Interviewer: The target is a FlgN family protein from Desulfurobacterium thermolithotrophum.

Target sequence: MDVIKVLENFKSLLIKEKSLLIKGVIDEETTNELSQLEKKKLDILSELSQLDVKALKQYSSLLREIEQLNKEIESLILNNLHFIESILKEIFPERETVYGSDGKNLGEVSIFNRKI

Starting nanobody, numbered sequentially like the target: QVQLQESGGGLVQAGGSLRLSCAASGSNFRLRTMGWYRQAPGKQRELLASIGVYGSKNYADSVKDRFTISRDNAKNTVYLQINSLKPEDTAVYYCNSKKRPIFFPPEEYWGQGTQVTVSS

Computed backbone of the complex, before any changes:
């Protein structure tokens, strides 16, 4: 295993993930791309899990960059979900369907209580 | 600290179905990869299915035609629908939660397990 190449590949996936999240997650194409990136990242993490943690410390600068990117991505995930929920409540104030984690549910929404 | 509570196991006849549930408490469920494992007597614990933050699903080849994983972020719950059950599916079924990213020993939590017993 070439650890530097694997870590650089993981970093590149995070950079792409971040760029997609900045656009927002309402777009079906973007959501599918995020799901594909997640699958690729899980494969890399499975490879890296075979290493002793001490073996990774020699790459501390690269790991710090990866950790910072991941923190930014986590904030975007949480902020994007809150943003989407807020938009849906304003546009669809009457309830009918709720989007859940699987994308099938929308919260209670009402069309006639907009303030746009 | 995350706590995981499985439910929905029990005794079922071959060909039957069960829906297992795992309720999570604690940290940000939306940021966690959730998984289901099982362990039969005398065997090693095996991964059956996992579901990621964006809904990406992965299945073991042995169960991919019969098992379905899903998650409900509003309820902090992950599910495993297990269909067309066979006696060899008899095991304790465990819920698993992993925080992202999974560098250094991953922050990982397990439930206590729920027994599934399939009679012939």

Designer: All structures are predictions, and every statement about binding rests on their computed interfaces rather than on measurement.

Interviewer: What does V53I/S56L do in CDR2?

Designer: Predicted binding is essentially unchanged. The binder shifts, and its new L56 rests against target S35 and K39, but I53 only grazes target I77, where valine packed. Gain and loss may cancel.

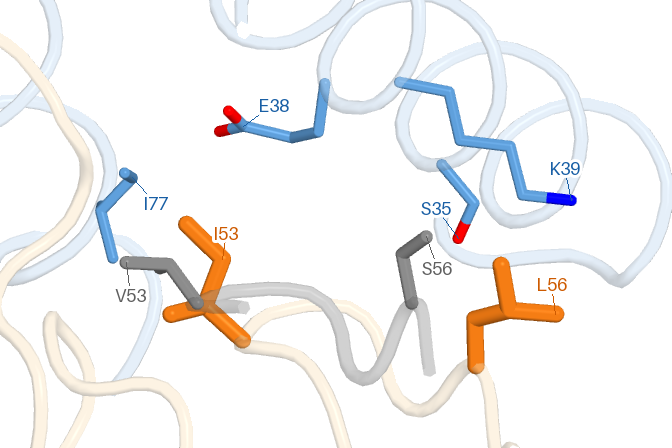
V53I/S56L near target S35, E38, K39 and I77, with old side chains gray, new ones orange and target residues blue. Here and below, any dashes link polar atoms that lie close in one sampled model; the text counts only contacts that most of the models share.

Interviewer: And Y54H?

Designer: It scores level with the parent, still the starting design. Histidine keeps tyrosine's hydrogen bond to target E17 and its packing on L21, L34, E38 and I77, so a smaller aromatic ring seems sufficient.

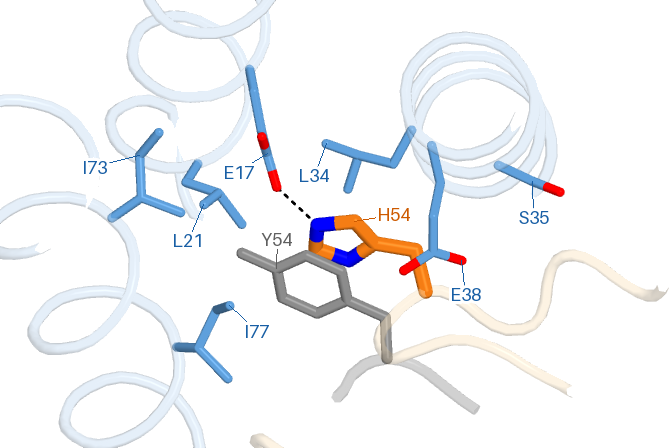
Y54H with target E17, L21, L34, E38 and I77.

Interviewer: What about V53N?

Designer: The variant is predicted to bind more weakly. Polar asparagine gives up valine's packing on target I77, which probably suits a nonpolar partner. The pose also moves, taking binder F103 off target F10, L45 and L48.

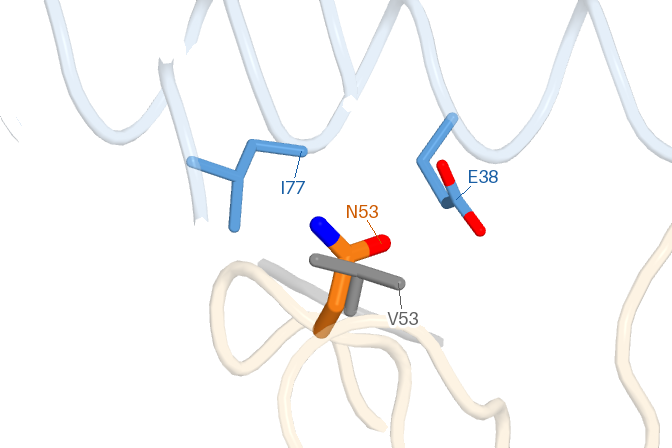
V53N beside target E38 and I77.

Interviewer: How does P101L fare in CDR3?

Designer: Predicted binding stays about the same. Neither residue touches the target consistently. Binder I102 replaces F103 against target F10, and binder R100 loses its salt bridge to target E17 at no evident net cost.

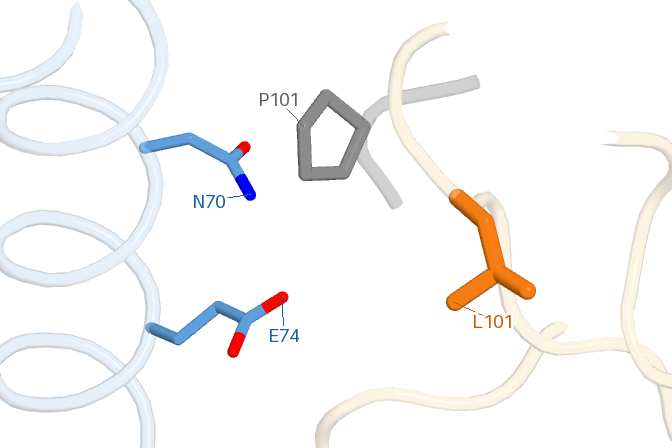
P101L near target N70 and E74.

Interviewer: Take R30K/Y54M/R100T.

Designer: That scores far below the parent, with no reliable placement on the target. It alters binder R30's salt bridge to target E85, R100's bridges to E17 and E38, and the ring at 54 together, so no single substitution can be blamed.

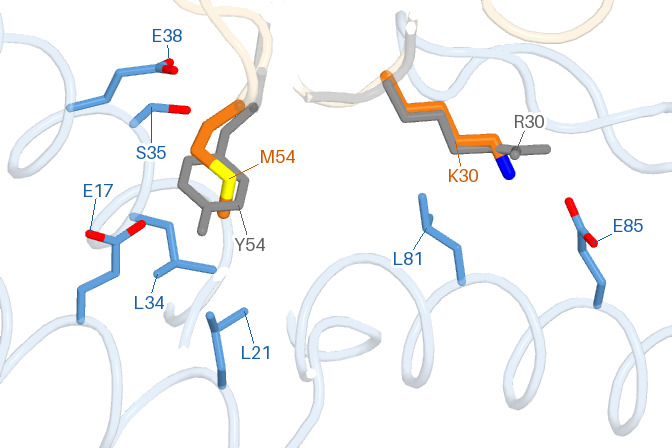
R30K and Y54M with target E17, L34, E38, L81 and E85.

Interviewer: And L31W/Y54G/F103L?

Designer: Predicted binding is greatly reduced, and the pose is uncertain. In the parent, binder L31 lies against target E74, I77 and L78, and F103 against F10, L45, L48 and I66. Resizing both while removing the ring at 54 plausibly spoils the fit.

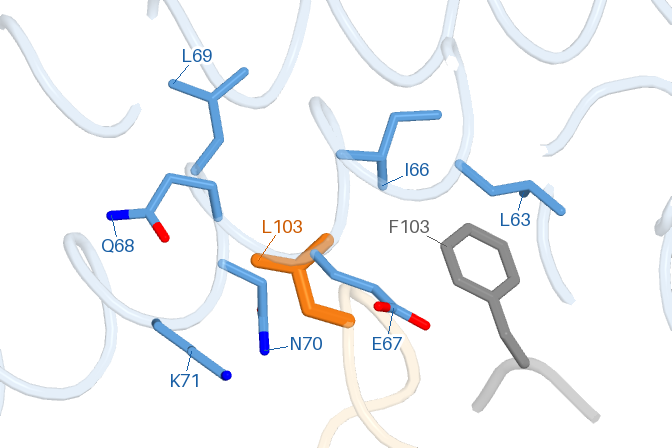
F103L near target L63, I66 and N70.

Interviewer: What comes of G55R?

Designer: It scores much like the parent. Glycine has no lasting contact, and arginine merely brushes target E108 and F112, forming no salt bridge.

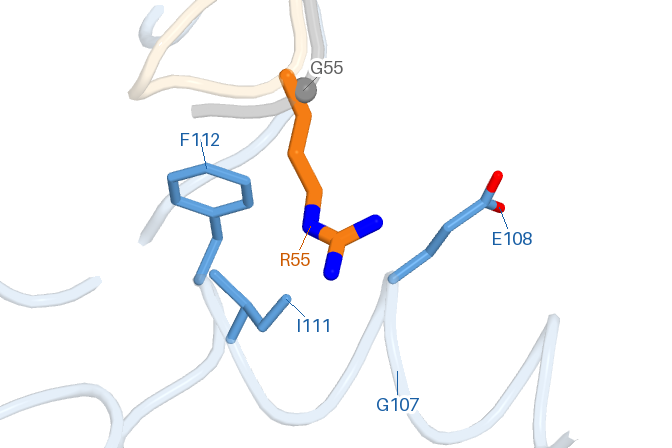
G55R near target E108 and F112.

Interviewer: What about V53I alone?

Designer: Predicted binding is about unchanged. The residue trades packing on target I77 for a backbone hydrogen bond to E38. Unlike asparagine, another branched nonpolar side chain appears to be tolerated.

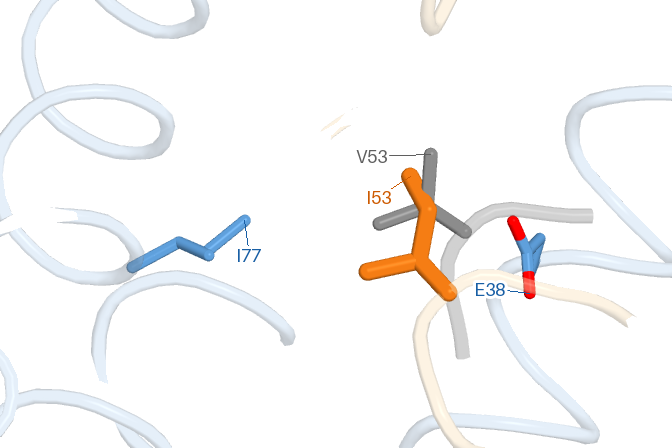
V53I with target E38 and I77.

Interviewer: And R100Y?

Designer: This variant scores above the parent and takes its place. Arginine forms salt bridges to target E17 and E38 but sits near the positive K41. Tyrosine lies on target L42 and L45 instead. Nonpolar contact and relief from repulsion may outweigh the lost bridges, even though binder F103 leaves target F10, L45 and L48.

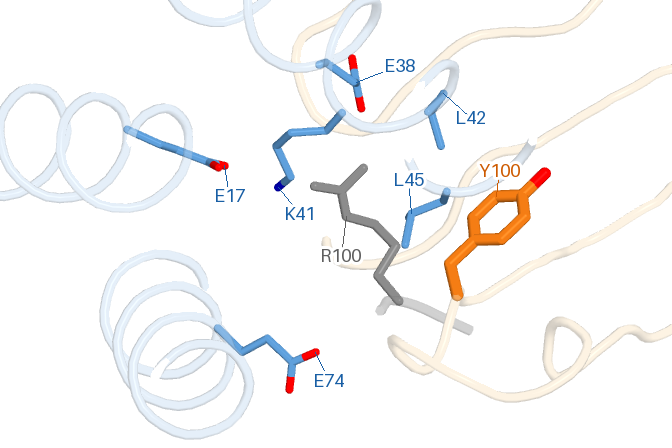
R100Y with target E17, E38, K41, L42 and L45.

Interviewer: On that parent, what does R30I/S56I/K99S do?

Designer: It is predicted to bind far more weakly, with no dependable pose. The replaced side chains supply salt bridges from binder R30 to target E85 and K99 to E74, plus a hydrogen bond from S56 to E38. Losing all of them may be too much.

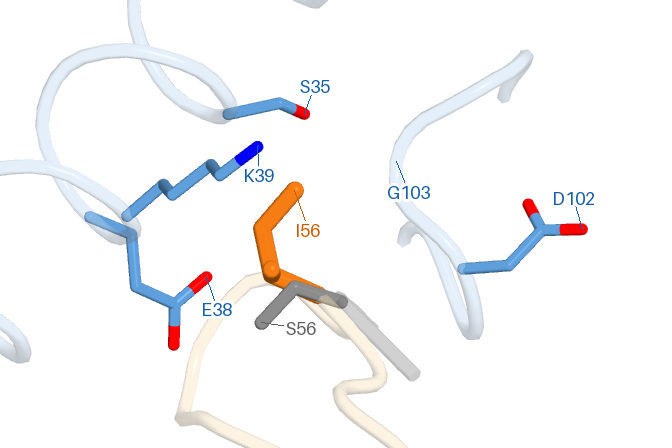
S56I near target S35, E38 and K39.

Interviewer: And Y54L?

Designer: Predicted binding is reduced. Leucine cannot keep the hydrogen bond to target E17, and settles against V25, I77 and L81 while binder L31 slips off target E74 and I77. Since histidine is tolerated, the position may want a ring rather than just a greasy side chain.

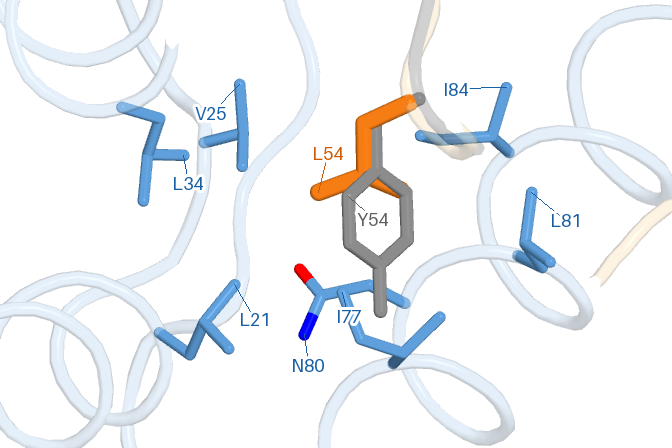
Y54L with target V25, I77 and L81.

Interviewer: How about K98R/P101G?

Designer: The pair scores below the parent. Neither original residue holds a steady contact. Binder R98 now skims target L45, and G101's backbone hydrogen-bonds to target N70. These contacts don't explain the drop.

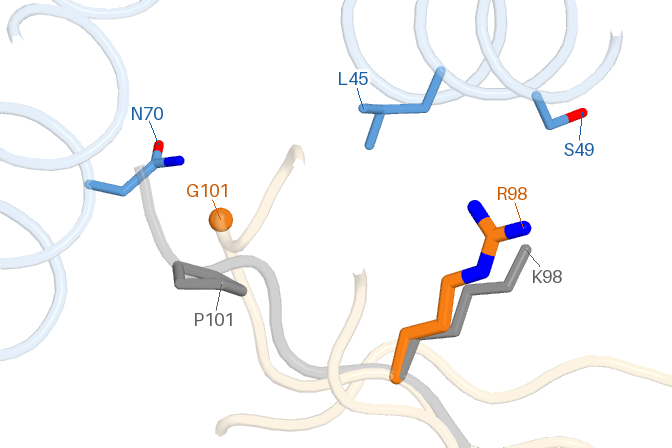
K98R/P101G near target L45, S49 and N70.

Interviewer: What happens with K99S/Y100Q/P101G?

Designer: Predicted binding is greatly improved, making this the parent. Binder Q100 keeps tyrosine's contact with target L42 and hydrogen-bonds to both E38 and K41. A neutral amide can donate to the acid and accept from the amine, which may suit this pair. S99 gives up the bridge to target E74, G101 touches little, and binder I102 gains target L48. Both K99S and P101G also occur in lower-scoring variants, so the credit belongs to the combination.

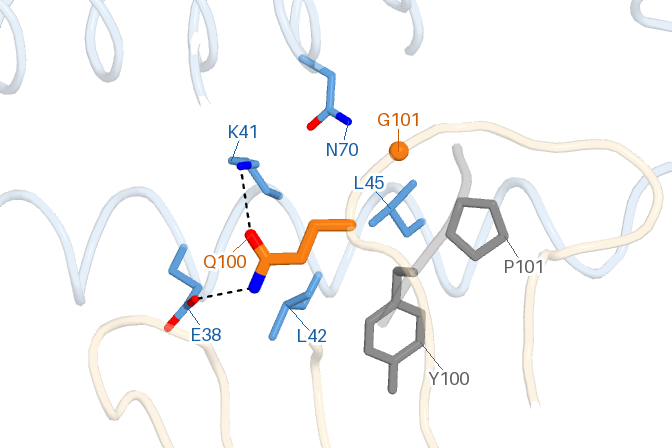
Y100Q and P101G with target E38, K41, L42, L45 and N70.

Interviewer: From there, Y54I/G55T/G101L?

Designer: It scores far below the parent, and no trustworthy pose emerges. Isoleucine removes the ring that meets target E17, L34, S35 and E38. Replacing the glycines could also restrict the loops, but the effects can't be separated.

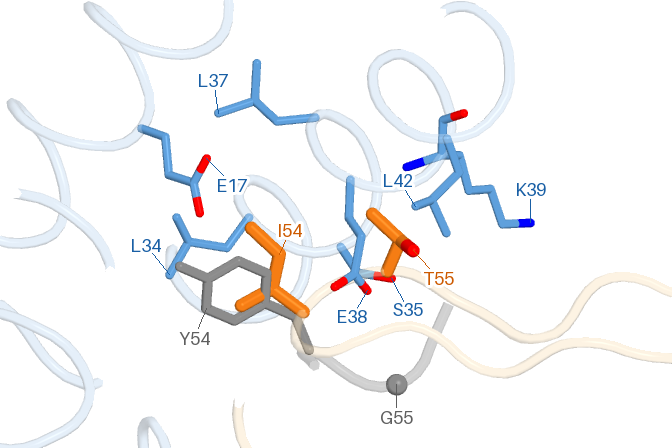
Y54I and G55T near target E17, L34, S35 and E38.

Interviewer: And V53I/S56A/Q100Y?

Designer: This one is predicted to bind much more weakly. Tyrosine returns to target L42 and L45 without glutamine's hydrogen bonds to E38 and K41, and binder A56 loses serine's bonds to E38. V53I was neutral earlier, so the thinner polar network is the likelier cause.

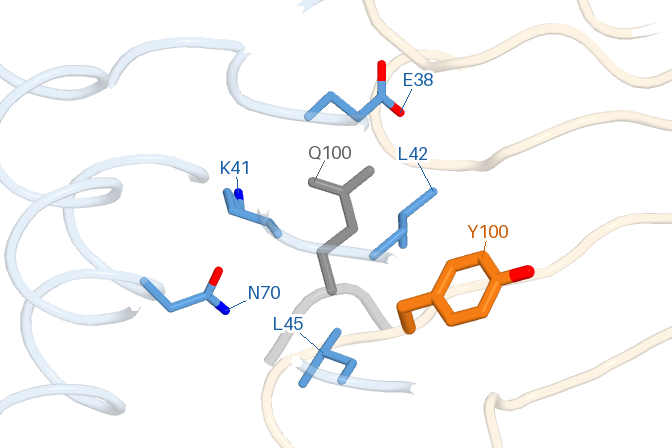
Q100Y with target E38, K41, L42 and L45.

Interviewer: What does S56G/G101P/F104G give?

Designer: A variant that scores below the parent. Binder G56 lets go of target E38, and P101 only grazes L45. Removing the ring at binder 104 ends its packing on the target's V53 and L56. Either loss could matter.

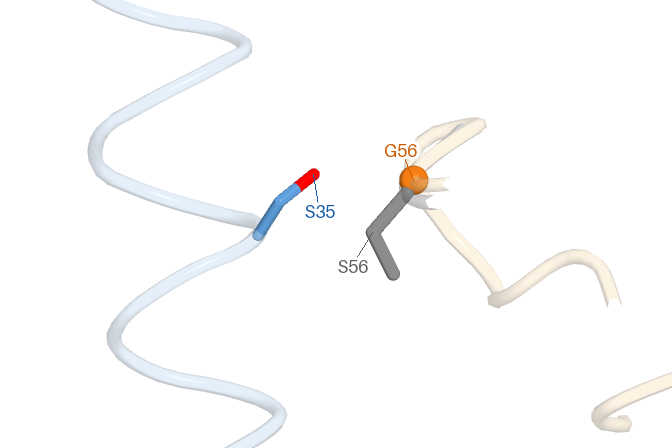
S56G beside target S35.

Interviewer: And Q100D/F104G?

Designer: Predicted binding is sharply reduced. The contacts of binder F104 vanish again, and D100 still touches target L42 but bonds to neither E38 nor K41. Aspartate is shorter than glutamine and may be repelled by E38, from which the backbones of binder V53 and Y54 also detach.

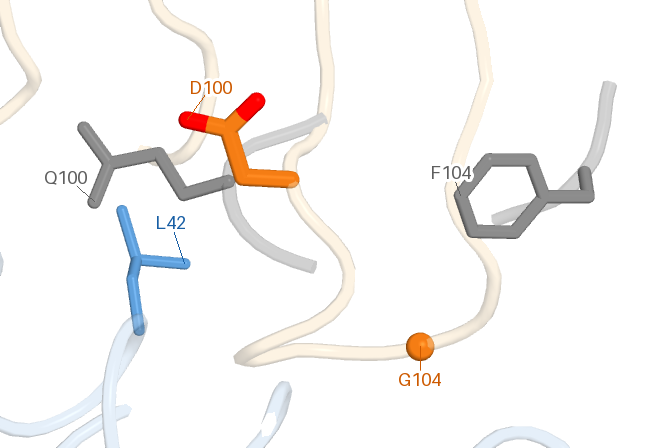
Q100D/F104G with target L42.

Interviewer: What about Y54K/Q100A/I102M?

Designer: It scores far below the parent, without a credible pose. The ring at 54 and the amide at 100 both go, and methionine replaces an isoleucine nestled among target F10, L48, L63 and I66. Their separate costs are unknown.

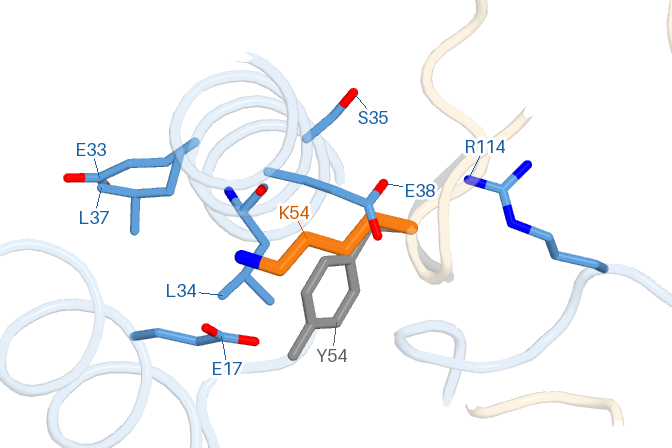
Y54K near target E17, L34, S35 and E38.

Interviewer: And N28R/Y54W?

Designer: The variant is predicted to bind more tightly and becomes the parent. Binder W54 gives up tyrosine's hydrogen bond to target E17 and spreads across L21, V25, T31, L34, I77, N80 and L81. Its broad ring may fill this largely nonpolar patch better than leucine does. Binder R28 only brushes target E74, whereas asparagine packed on L78, and binder T33 now hydrogen-bonds to target E38 as S56 releases it. Tryptophan looks the likelier contributor, though it is never tried alone.

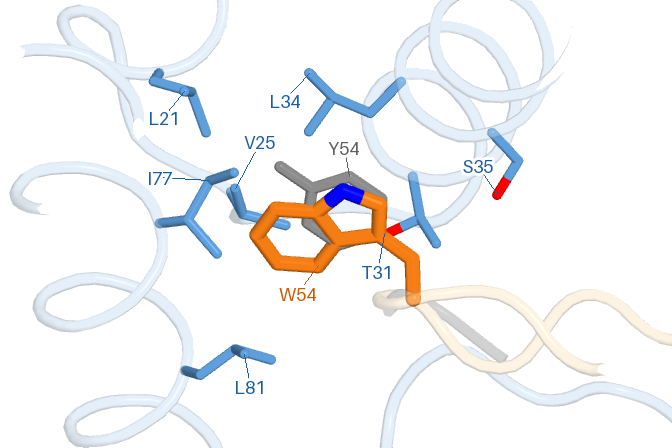
Y54W with target L21, V25, T31, L34, I77 and L81.

Interviewer: Which design is best overall?

Designer: That one, carrying N28R/Y54W/K99S/R100Q/P101G. It scores far above the start, and its interface is confidently modelled.

Final sequence: QVQLQESGGGLVQAGGSLRLSCAASGSRFRLRTMGWYRQAPGKQRELLASIGVWGSKNYADSVKDRFTISRDNAKNTVYLQINSLKPEDTAVYYCNSKSQGIFFPPEEYWGQGTQVTVSS

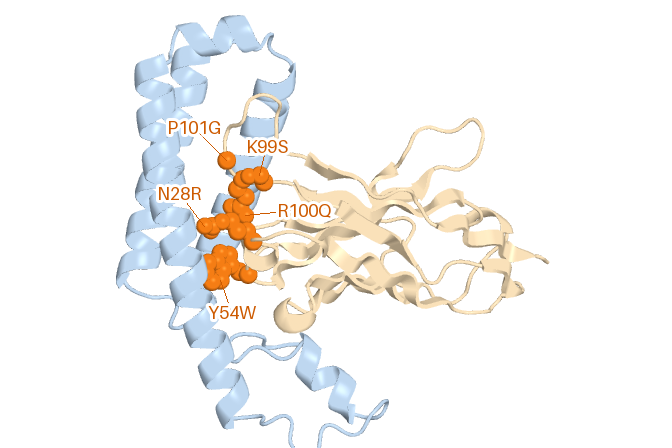
The final complex, with the target pale blue, the binder pale orange and side chains that differ from the start as orange spheres.

Interviewer: So what does this target want from a binder?

Designer: The predictions favor covering its nonpolar patches while pairing the charges between them. Binder 54 suits an aromatic ring, with tryptophan reaching target L21, V25, L34, I77 and L81 in the best design. In CDR3, I102 sits among target F10, L45, L48, L63 and I66, and F104 covers the target's V53 and L56. In CDR1, L31 lies on target I77 and L78, and R30 pairs with E85, though these CDR1 residues, I102 and F104 are never changed alone.

Binder 100 seems best uncharged, with glutamine linking target E38 and K41 alongside S99 and G101. Binder T33 and the backbone of binder V53 also hydrogen-bond to that glutamate.

The predictions argue against asparagine at binder 53 and leucine at 54. Less certainly, because the substitutions come in groups, they disfavor other nonaromatic residues at 54, aspartate at 100, glycine at 104, and removing several hydrogen bonds to target E38 at once.